Side chain changes in a minibinder against a PRELI/MSF1 protein

The target is a PRELI/MSF1 domain-containing protein from Rhabditida.

Target sequence: MRFWDAPQYLFNYTFNEVSGVFYERYPNSYAKHIISEDVLDREITKDQIITRKLIVKKGNSFLNAVPKWMSKLASVKTIPTIEESVFDLKTRMLTTYTRNVAARDILILDEKCYYRPHDQHKTELQRAVACNVNYGRFSGLIEKVIVMTFRKSIKKTMAGFNEKLEERFGRHTNQRNLGLANFRSPPIKLEKV

Starting minibinder sequence: MYPDKTVEFTLAGRSFRLFARPDSATVEIDGVEYELENYVASYRSPEYYSVLNRELEGEALLLAARFLLKDGKEKLRVIALDGGEKIAKDFD

Folding the sequences together gives this model.
């Protein structure tokens, strides 16, 4: 089992702007690894909008860094994932939980994100990732490789998100470097099986 | 106790016959039977999704199925990708 807590990310957009674009962040120029995105279910309660999506990713986006002699995971062509998002009107928080739904007896890759107002102009994002590989003696090394590759892919994810924000709301030019503050967020504990 | 559903469709020239139950699903593709794996995909509730993710004749094949309640009726939502072709449909 390997955990990674990403550094806090600051959007130069309001929570309403970020949370609105979240639902339409794909397709974009940076997310060529997304094969398909489909809403499985949406539930609207008094205080919450709960959405479940099937997002199918290309396996070569991060599993190709695993040598074939080390694991069968290197040959996987598609990775179906389910993203559950909860937009809470009362707490003004958008929480996402993303997990693969194929071959979880071998690979568990879970991601949790929290979006919330940072101030009246900015939105903060906290991200936590858990990776478990159960594939013989190389499990720990495979976990490390997958997490390292996933960390690299997040840069593209954020670039694509900002592309959609700029398209919809334009550029907010009063901001300097606050989006990469490198402040370590409190640990976000992912729920395990 | 729960209703079983059988749905049929064609995608990428293949004939699909999906048999879905609350705790299992199988699909017959051009006469060959495959079992789907069931996943608890919801962080907030124990919802099951049935998924087949494999390679068939060198093409990626994904089939995902879920029971849902829509307009007071139970439906089977099916999302299938077969190479570059896709179906996303609610079956009665």
């Amino acid at each position: 089992m390997r955990f990674w807590d990403a550094p806090q990310y600051l959007f130069n957009y309001t929570f309403n702007e970020v949370s609105g674009v979240f639902y339409e962040r794909y397709p974009n120029s940076y997310a060529k690894h997304i094969i398909s995105e489909d809403v499985l279910d949406r539930e609207i309660t008094k205080d919450q909008i709960i959405t479940r999506k099937l997002i199918v990713k290309k396996g070569n986006s991060f599993l190709n860094a695993v040598p074939k002699w080390m694991s069968k995971l290197a040959s996987v062509k598609t990775i179906p994932t389910i993203e559950e998002s909860v937009f809470d009107l009362k707490t003004r928080m958008l929480t996402t939980y993303t997990r693969n739904v194929a071959a979880r007896d071998i690979l568990i890759l879970d991601e949790k994100c929290y979006y919330r107002p940072h101030d009246q102009h900015k939105t903060e994002l906290q991200r936590a990732v858990a990776c478990n590989v159960n594939y013989g003696r190389f499990s720990g090394l495979i976990e490390k490789v997958i997490v390292m590759t996933f960390r690299k892919s997040i840069k593209k994810t954020m670039a694509g998100f900002n592309e959609k924000l700029e398209e919809r709301f334009g550029r907010h030019t009063n901001q300097r470097n606050l989006g990469l503050a490198n402040f370590r967020s409190p640990p976000i504990k992912l729920e395990k099986v | 106790m729960y209703p079983d559903k059988t749905v049929e469709f064609t995608l990428a020239g293949r004939s699909f016959r999906l048999f879905a139950r609350p705790d299992s699903a199988t699909v017959e593709i051009d006469g060959v039977e495959y079992e789907l794996e069931n996943y608890v995909a919801s962080y907030r509730s124990p919802e099951y999704y049935s998924v087949l993710n494999r390679e068939l004749e060198g093409e990626a094949l994904l089939l995902a199925a879920r029971f849902l309640l829509k307009d007071g009726k139970e439906k089977l939502r099916v999302i299938a990708l077969d190479g570059g072709e896709k179906i996303a449909k609610d079956f009665d």

Every structure and outcome here is a computed prediction, and none has been measured.

The first variant changes the binder's Glu55 to Asn and Ala64 to Gly, and the modelled interaction gets weaker. Glu55, on strand 6, forms a salt bridge with the target's Lys77, while Ala64, on strand 7, only grazes the target's Leu54. Asparagine gives up the charge and glycine tends to loosen a strand. Either could matter, but the variant cannot be placed reliably on the target. The starting sequence remains the working design.

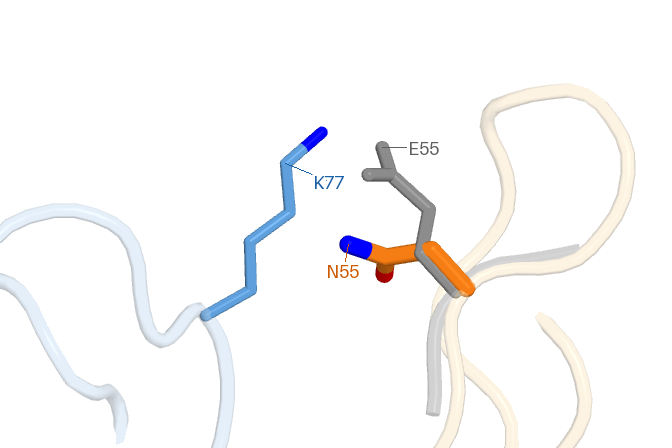
Glu55 to Asn, overlaid on the earlier pose, with the old side chain in gray, the new one in orange and the target's Lys77 in blue. Throughout, dashed lines are the polar contacts of just the one model drawn; some don't hold up in repeat predictions, and the text doesn't count them.

Changing Ala64 to Met brings a predicted gain. Where alanine hardly reaches the target, methionine lies against its Leu40 and Leu54. A longer, flexible hydrophobic side chain probably fills space beside these leucines, enough to outweigh a lost hydrogen bond from the binder's Arg77 to the backbone of target Val39. Met64 joins the working design.

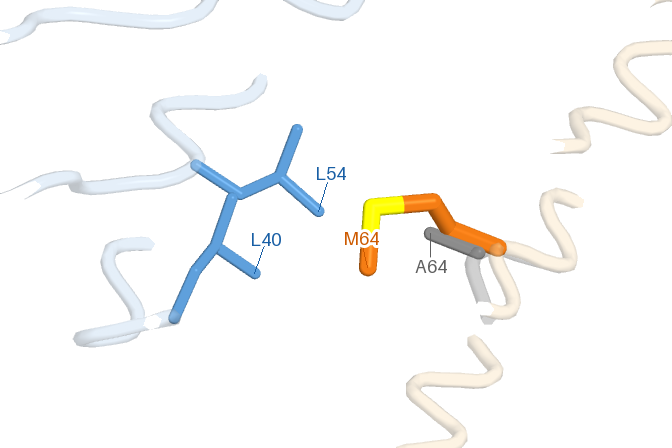
Ala64 to Met, with the target's Leu40 and Leu54.

With Val40 to Pro and Gly58 to Asp, the modelled interface deteriorates sharply. The binder's Val40, on strand 5, makes a backbone hydrogen bond with the target's Arg99, whereas Gly58 sits in a loop with no consistent contact. Proline lacks a backbone NH and fits strands poorly, which makes it a natural suspect. No dependable binding pose emerges, however, and the two effects cannot be separated. Both changes are dropped.

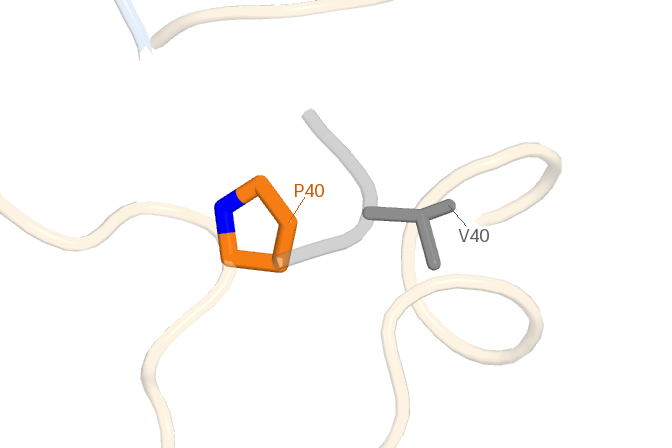
Val40 to Pro, overlaid on the earlier pose.

Met64 to Tyr leaves the modelled interaction about level. The ring touches the same target residues, Leu40 and Leu54, while neighboring contacts are gained and lost. This patch appears to accept more than one kind of bulky side chain. The working design keeps methionine.

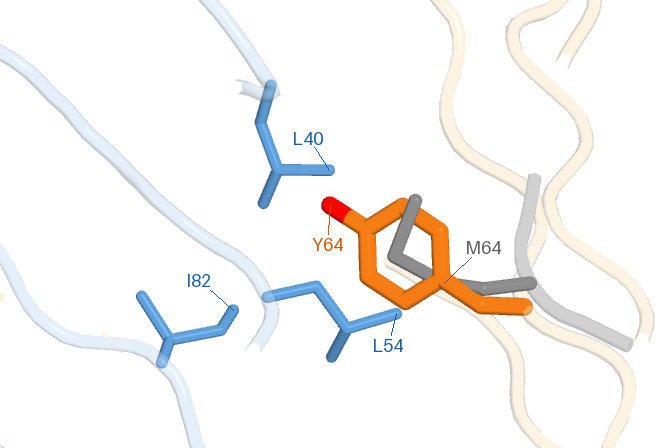
Met64 to Tyr, with the target's Leu40, Leu54 and Ile82.

Next, Ala41 to Ile makes little predicted difference. This binder loop residue already rests on the target's Ile82, and isoleucine reaches the target's Arg52 as well. An added contact evidently need not help, and Ala41 stays.

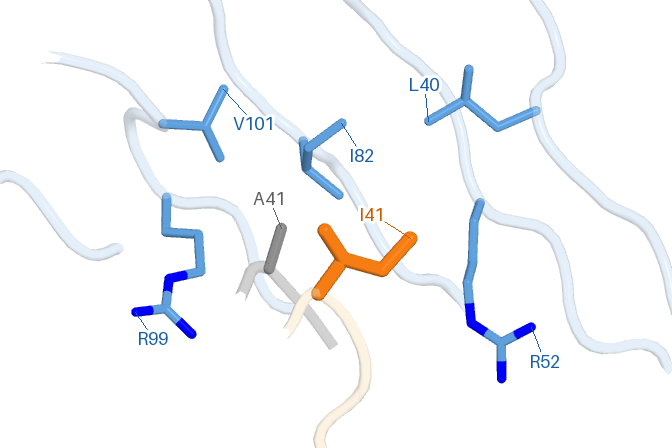
Ala41 to Ile, with the target's Leu40, Arg52, Ile82, Arg99 and Val101.

After Ala60 to Gly, the design is expected to bind about as well as before. The alanine, on strand 7, just brushes the target's Lys77 and Thr78, and glycine still skims Lys77. The methyl group seems to contribute little, and the change is not kept.

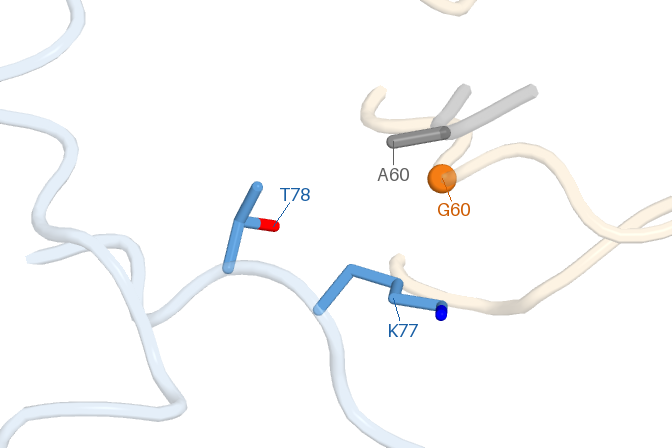
Ala60 to Gly, with the target's Lys77 and Thr78.

Pairing Tyr49 to Phe with Leu62 to Gln gives a large predicted loss. In the working design, Tyr49 on strand 6 meets the target's Leu40 and Ile82, and Leu62 on strand 7 meets its Val56 and Pro80. Phenylalanine keeps the ring but loses the hydroxyl, while glutamine brings a polar amide to a hydrophobic patch. The second looks more disruptive, but the variant's placement is uncertain and neither change is tested alone. Both are set aside.

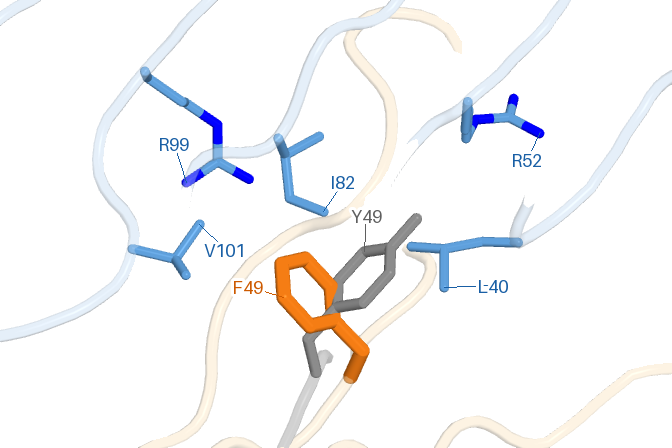
Tyr49 to Phe, with the target's Leu40, Arg52, Ile82, Arg99 and Val101.

The variant with Tyr49 to Asp is expected to be a weaker binder. It has no trustworthy pose to inspect, but a short, charged side chain is probably a poor substitute for a ring covering the target's Leu40 and Ile82. Tyr49 is retained.

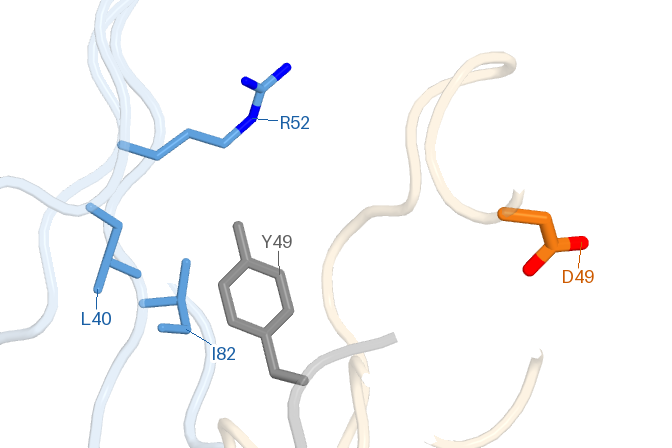
Tyr49 to Asp, overlaid on the earlier pose, with the target's Leu40, Arg52 and Ile82.

With Leu62 to Val, the modelled interaction gets much stronger. Valine keeps the contacts with the target's Val56 and Pro80 and adds Thr78. Elsewhere, binder Ala41 now reaches target Arg99, binder Val51 meets target Val101, and the backbone of binder Tyr43 hydrogen bonds to target Glu84. Valine is compact and well suited to strands, so it may let the whole sheet settle more snugly. Val62 enters the working design.

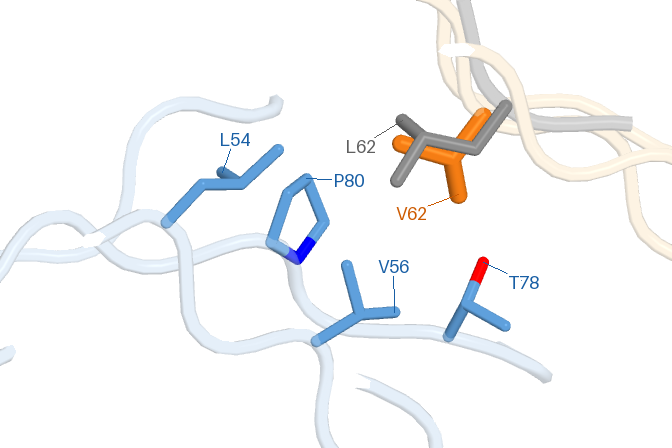
Leu62 to Val, with the target's Leu54, Val56, Thr78 and Pro80.

Changing Met64 to Ala in this background produces a predicted loss. The packing against the target's Leu40 and Leu54 shrinks to a faint touch on Leu54, and binder Ala41 loses target Arg99, although binder Arg66 gains contact with target Asp41. Bulk again seems useful here, so Met64 stays.

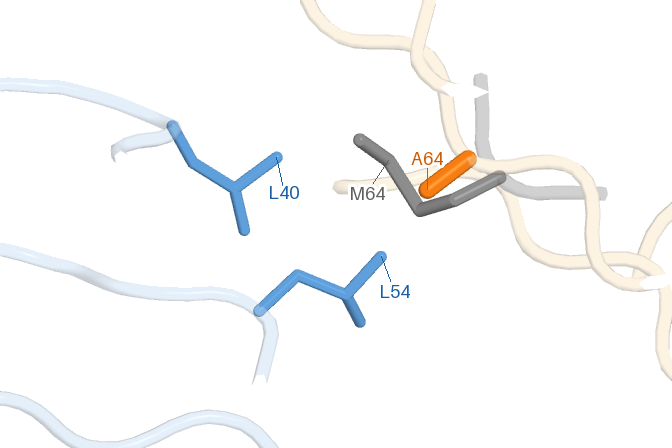
Met64 to Ala, with the target's Leu40 and Leu54.

When Glu55 to Gln comes with Leu81 to Asn, the modelled interaction gets much weaker. Glu55 lies against the target's Lys77, and Leu81, on strand 8, against its Ser36 and Val56. The changes remove a negative charge beside a lysine and make a hydrophobic contact polar. Either may be costly, but with no reliable pose the cause stays open. Neither is carried forward.

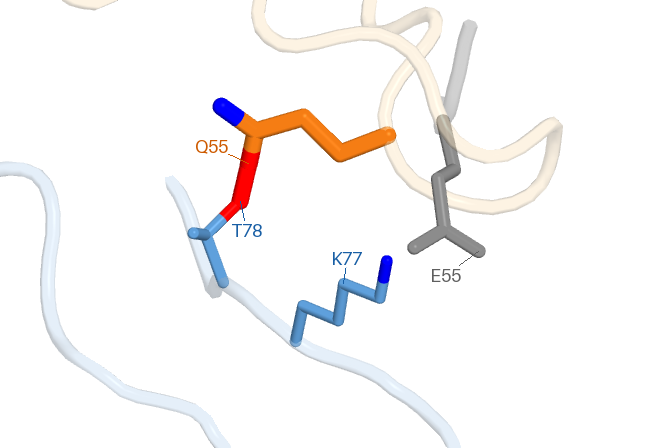
Glu55 to Gln, with the target's Lys77 and Thr78.

The next variant combines Met64 to Ala with Arg66 to Asn, and the modelled interface improves. Arg66, on strand 7, holds its positive charge near the target's Arg52. Asparagine removes that likely repulsion, nestles against the target's Leu40 and hydrogen bonds to its backbone. Among other shifts, binder Tyr49 gains a hydrogen bond to target Asp41. Ala64 again makes only glancing contact, and since that change alone is a predicted loss, the credit appears to belong to Asn66. The working design takes both changes.

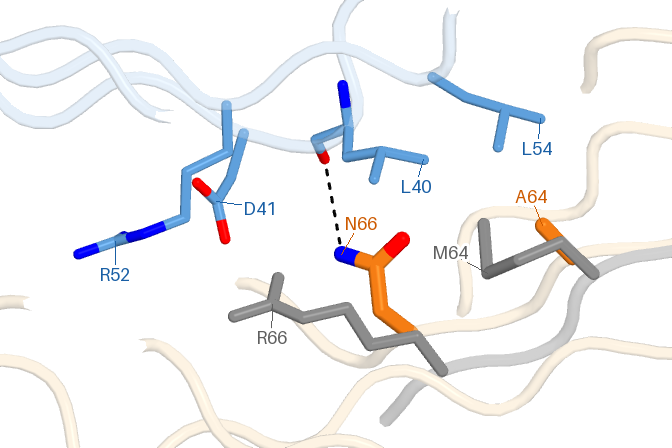
Arg66 to Asn and Met64 to Ala, with the target's Leu40, Asp41, Arg52 and Leu54.

Tyr39 to Phe is predicted to be roughly neutral. This strand 5 residue loses its hydrogen bond to the backbone of the target's Val101, but the ring still lies against Val101 and Arg104. The hydroxyl therefore looks dispensable. The working design keeps tyrosine.

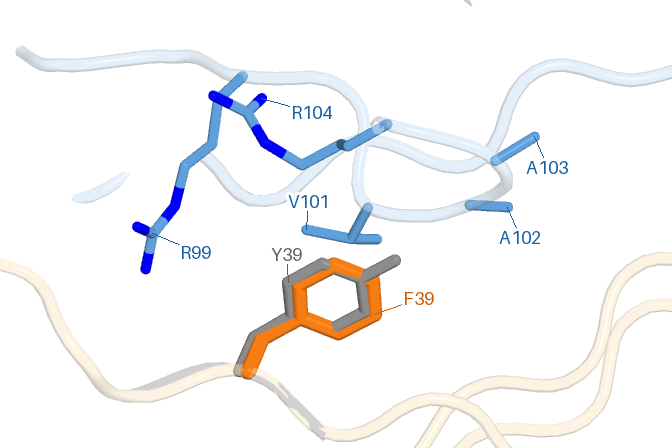
Tyr39 to Phe, with the target's Arg99, Val101, Ala102, Ala103 and Arg104.

A variant carrying Tyr43 to Leu and Ile79 to Lys is expected to be a far weaker binder. From its loop, Tyr43 hydrogen bonds to the target's Gln48 and covers its Ile50, Glu84 and Val86. Ile79, on strand 8, touches the target's Asp38 and Leu54. Leucine cannot make the side chain hydrogen bond, and lysine, though it could pair with Asp38, would put a charge beside Leu54. The variant finds no convincing pose, so the blame cannot be divided, and both changes are dropped.

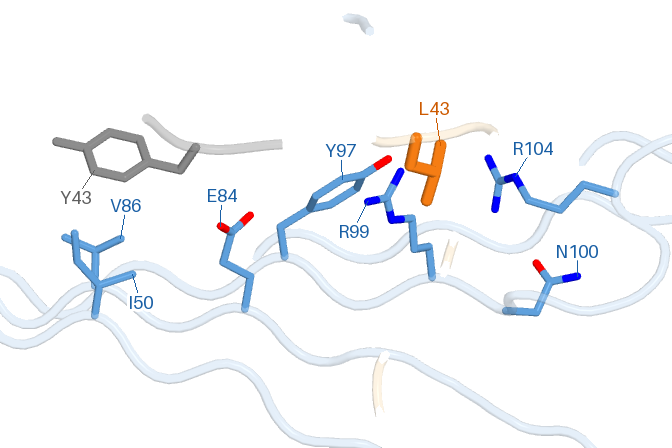
Tyr43 to Leu, overlaid on the earlier pose, with target residues including Ile50, Glu84, Val86 and Tyr97.

With Ala60 to Ser and Asn66 to Met, the modelled interface deteriorates badly. Serine makes fuller contact with the target's Thr78. Methionine touches the target's Leu40 and Asp41 but loses the hydrogen bond to the Leu40 backbone, and binder Tyr49 leaves those two residues and bonds to target Arg99 instead. Disruption of this polar network is a plausible cause, though a contribution from serine cannot be excluded. The working design is unchanged.

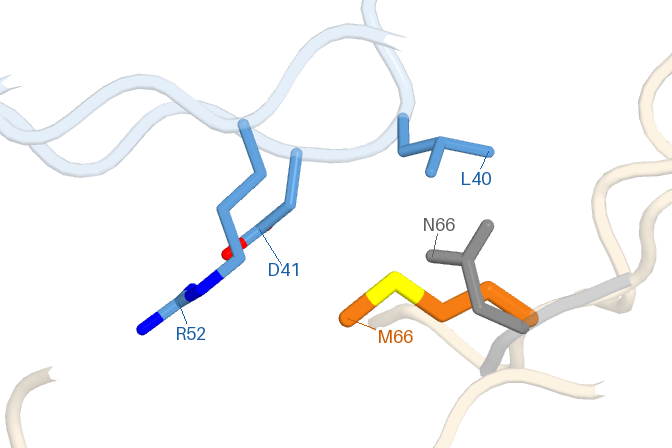
Asn66 to Met, with the target's Leu40, Asp41 and Arg52.

Leu81 to Glu brings a predicted loss. Leucine rests on the target's Ser36, whereas glutamate hydrogen bonds to it, and the binder's Lys86 loses its own bond to that serine. The variant seems to trade one hydrogen bond for another while giving up packing, so Leu81 stays.

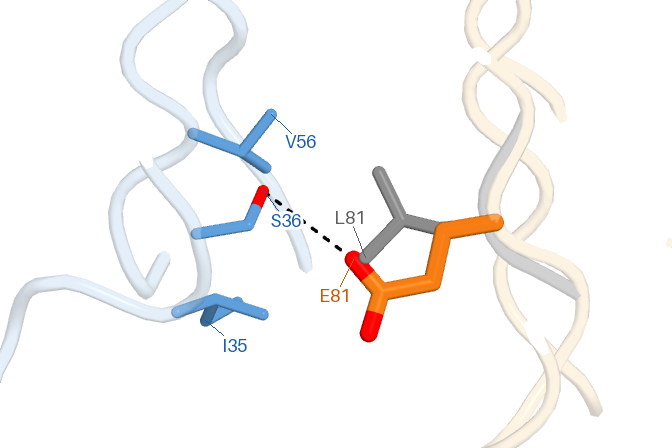
Leu81 to Glu, with the target's Ile35, Ser36 and Val56.

The best design overall is the one produced by Met64 to Ala with Arg66 to Asn. It differs from the start only by Leu62 to Val and Arg66 to Asn, has a confidently modelled interface, and is expected to be a much stronger binder.

Final sequence: MYPDKTVEFTLAGRSFRLFARPDSATVEIDGVEYELENYVASYRSPEYYSVLNRELEGEALVLAANFLLKDGKEKLRVIALDGGEKIAKDFD

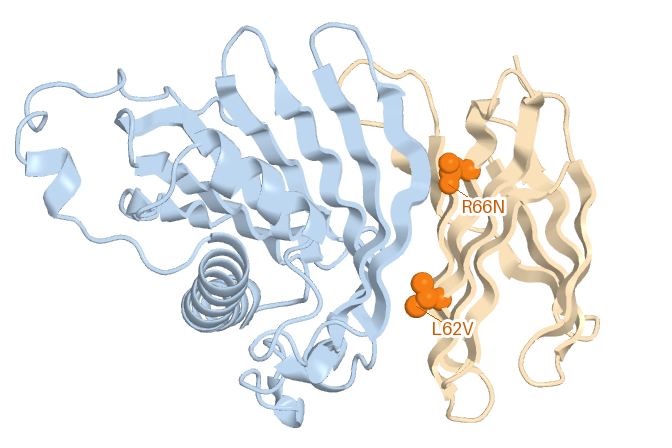
The whole final complex, with the target in pale blue, the binder in pale orange and side chains that differ from the start as orange spheres.

Against this target, the predictions favor a sheet that fits closely over hydrophobic patches and satisfies the polar groups around them. The clearest preferences are a compact valine at binder position 62, facing target Val56 and Thr78, and a neutral asparagine at 66, bonding to the backbone of target Leu40. Methionine or tyrosine at binder position 64 is favored over alanine when Arg66 is present, but neither is tested with Asn66.

Binder tyrosines carry much of the remaining modelled interface: Tyr49 over target Leu40 and Ile82, Tyr43 over target Ile50 and Val86, and Tyr39, where phenylalanine also serves, against target Val101. Leucine is preferred to glutamate at binder position 81, while positions 41 and 60 show some tolerance. On the less certain evidence of paired changes, the predictions also favor keeping the binder's Tyr43, the backbone hydrogen bond of its Val40, a hydrophobic Ile79, and Glu55 opposite target Lys77. They argue against proline in strand 5, a positive charge beside target Arg52, and charged or polar replacements for side chains that cover the target's hydrophobic surface.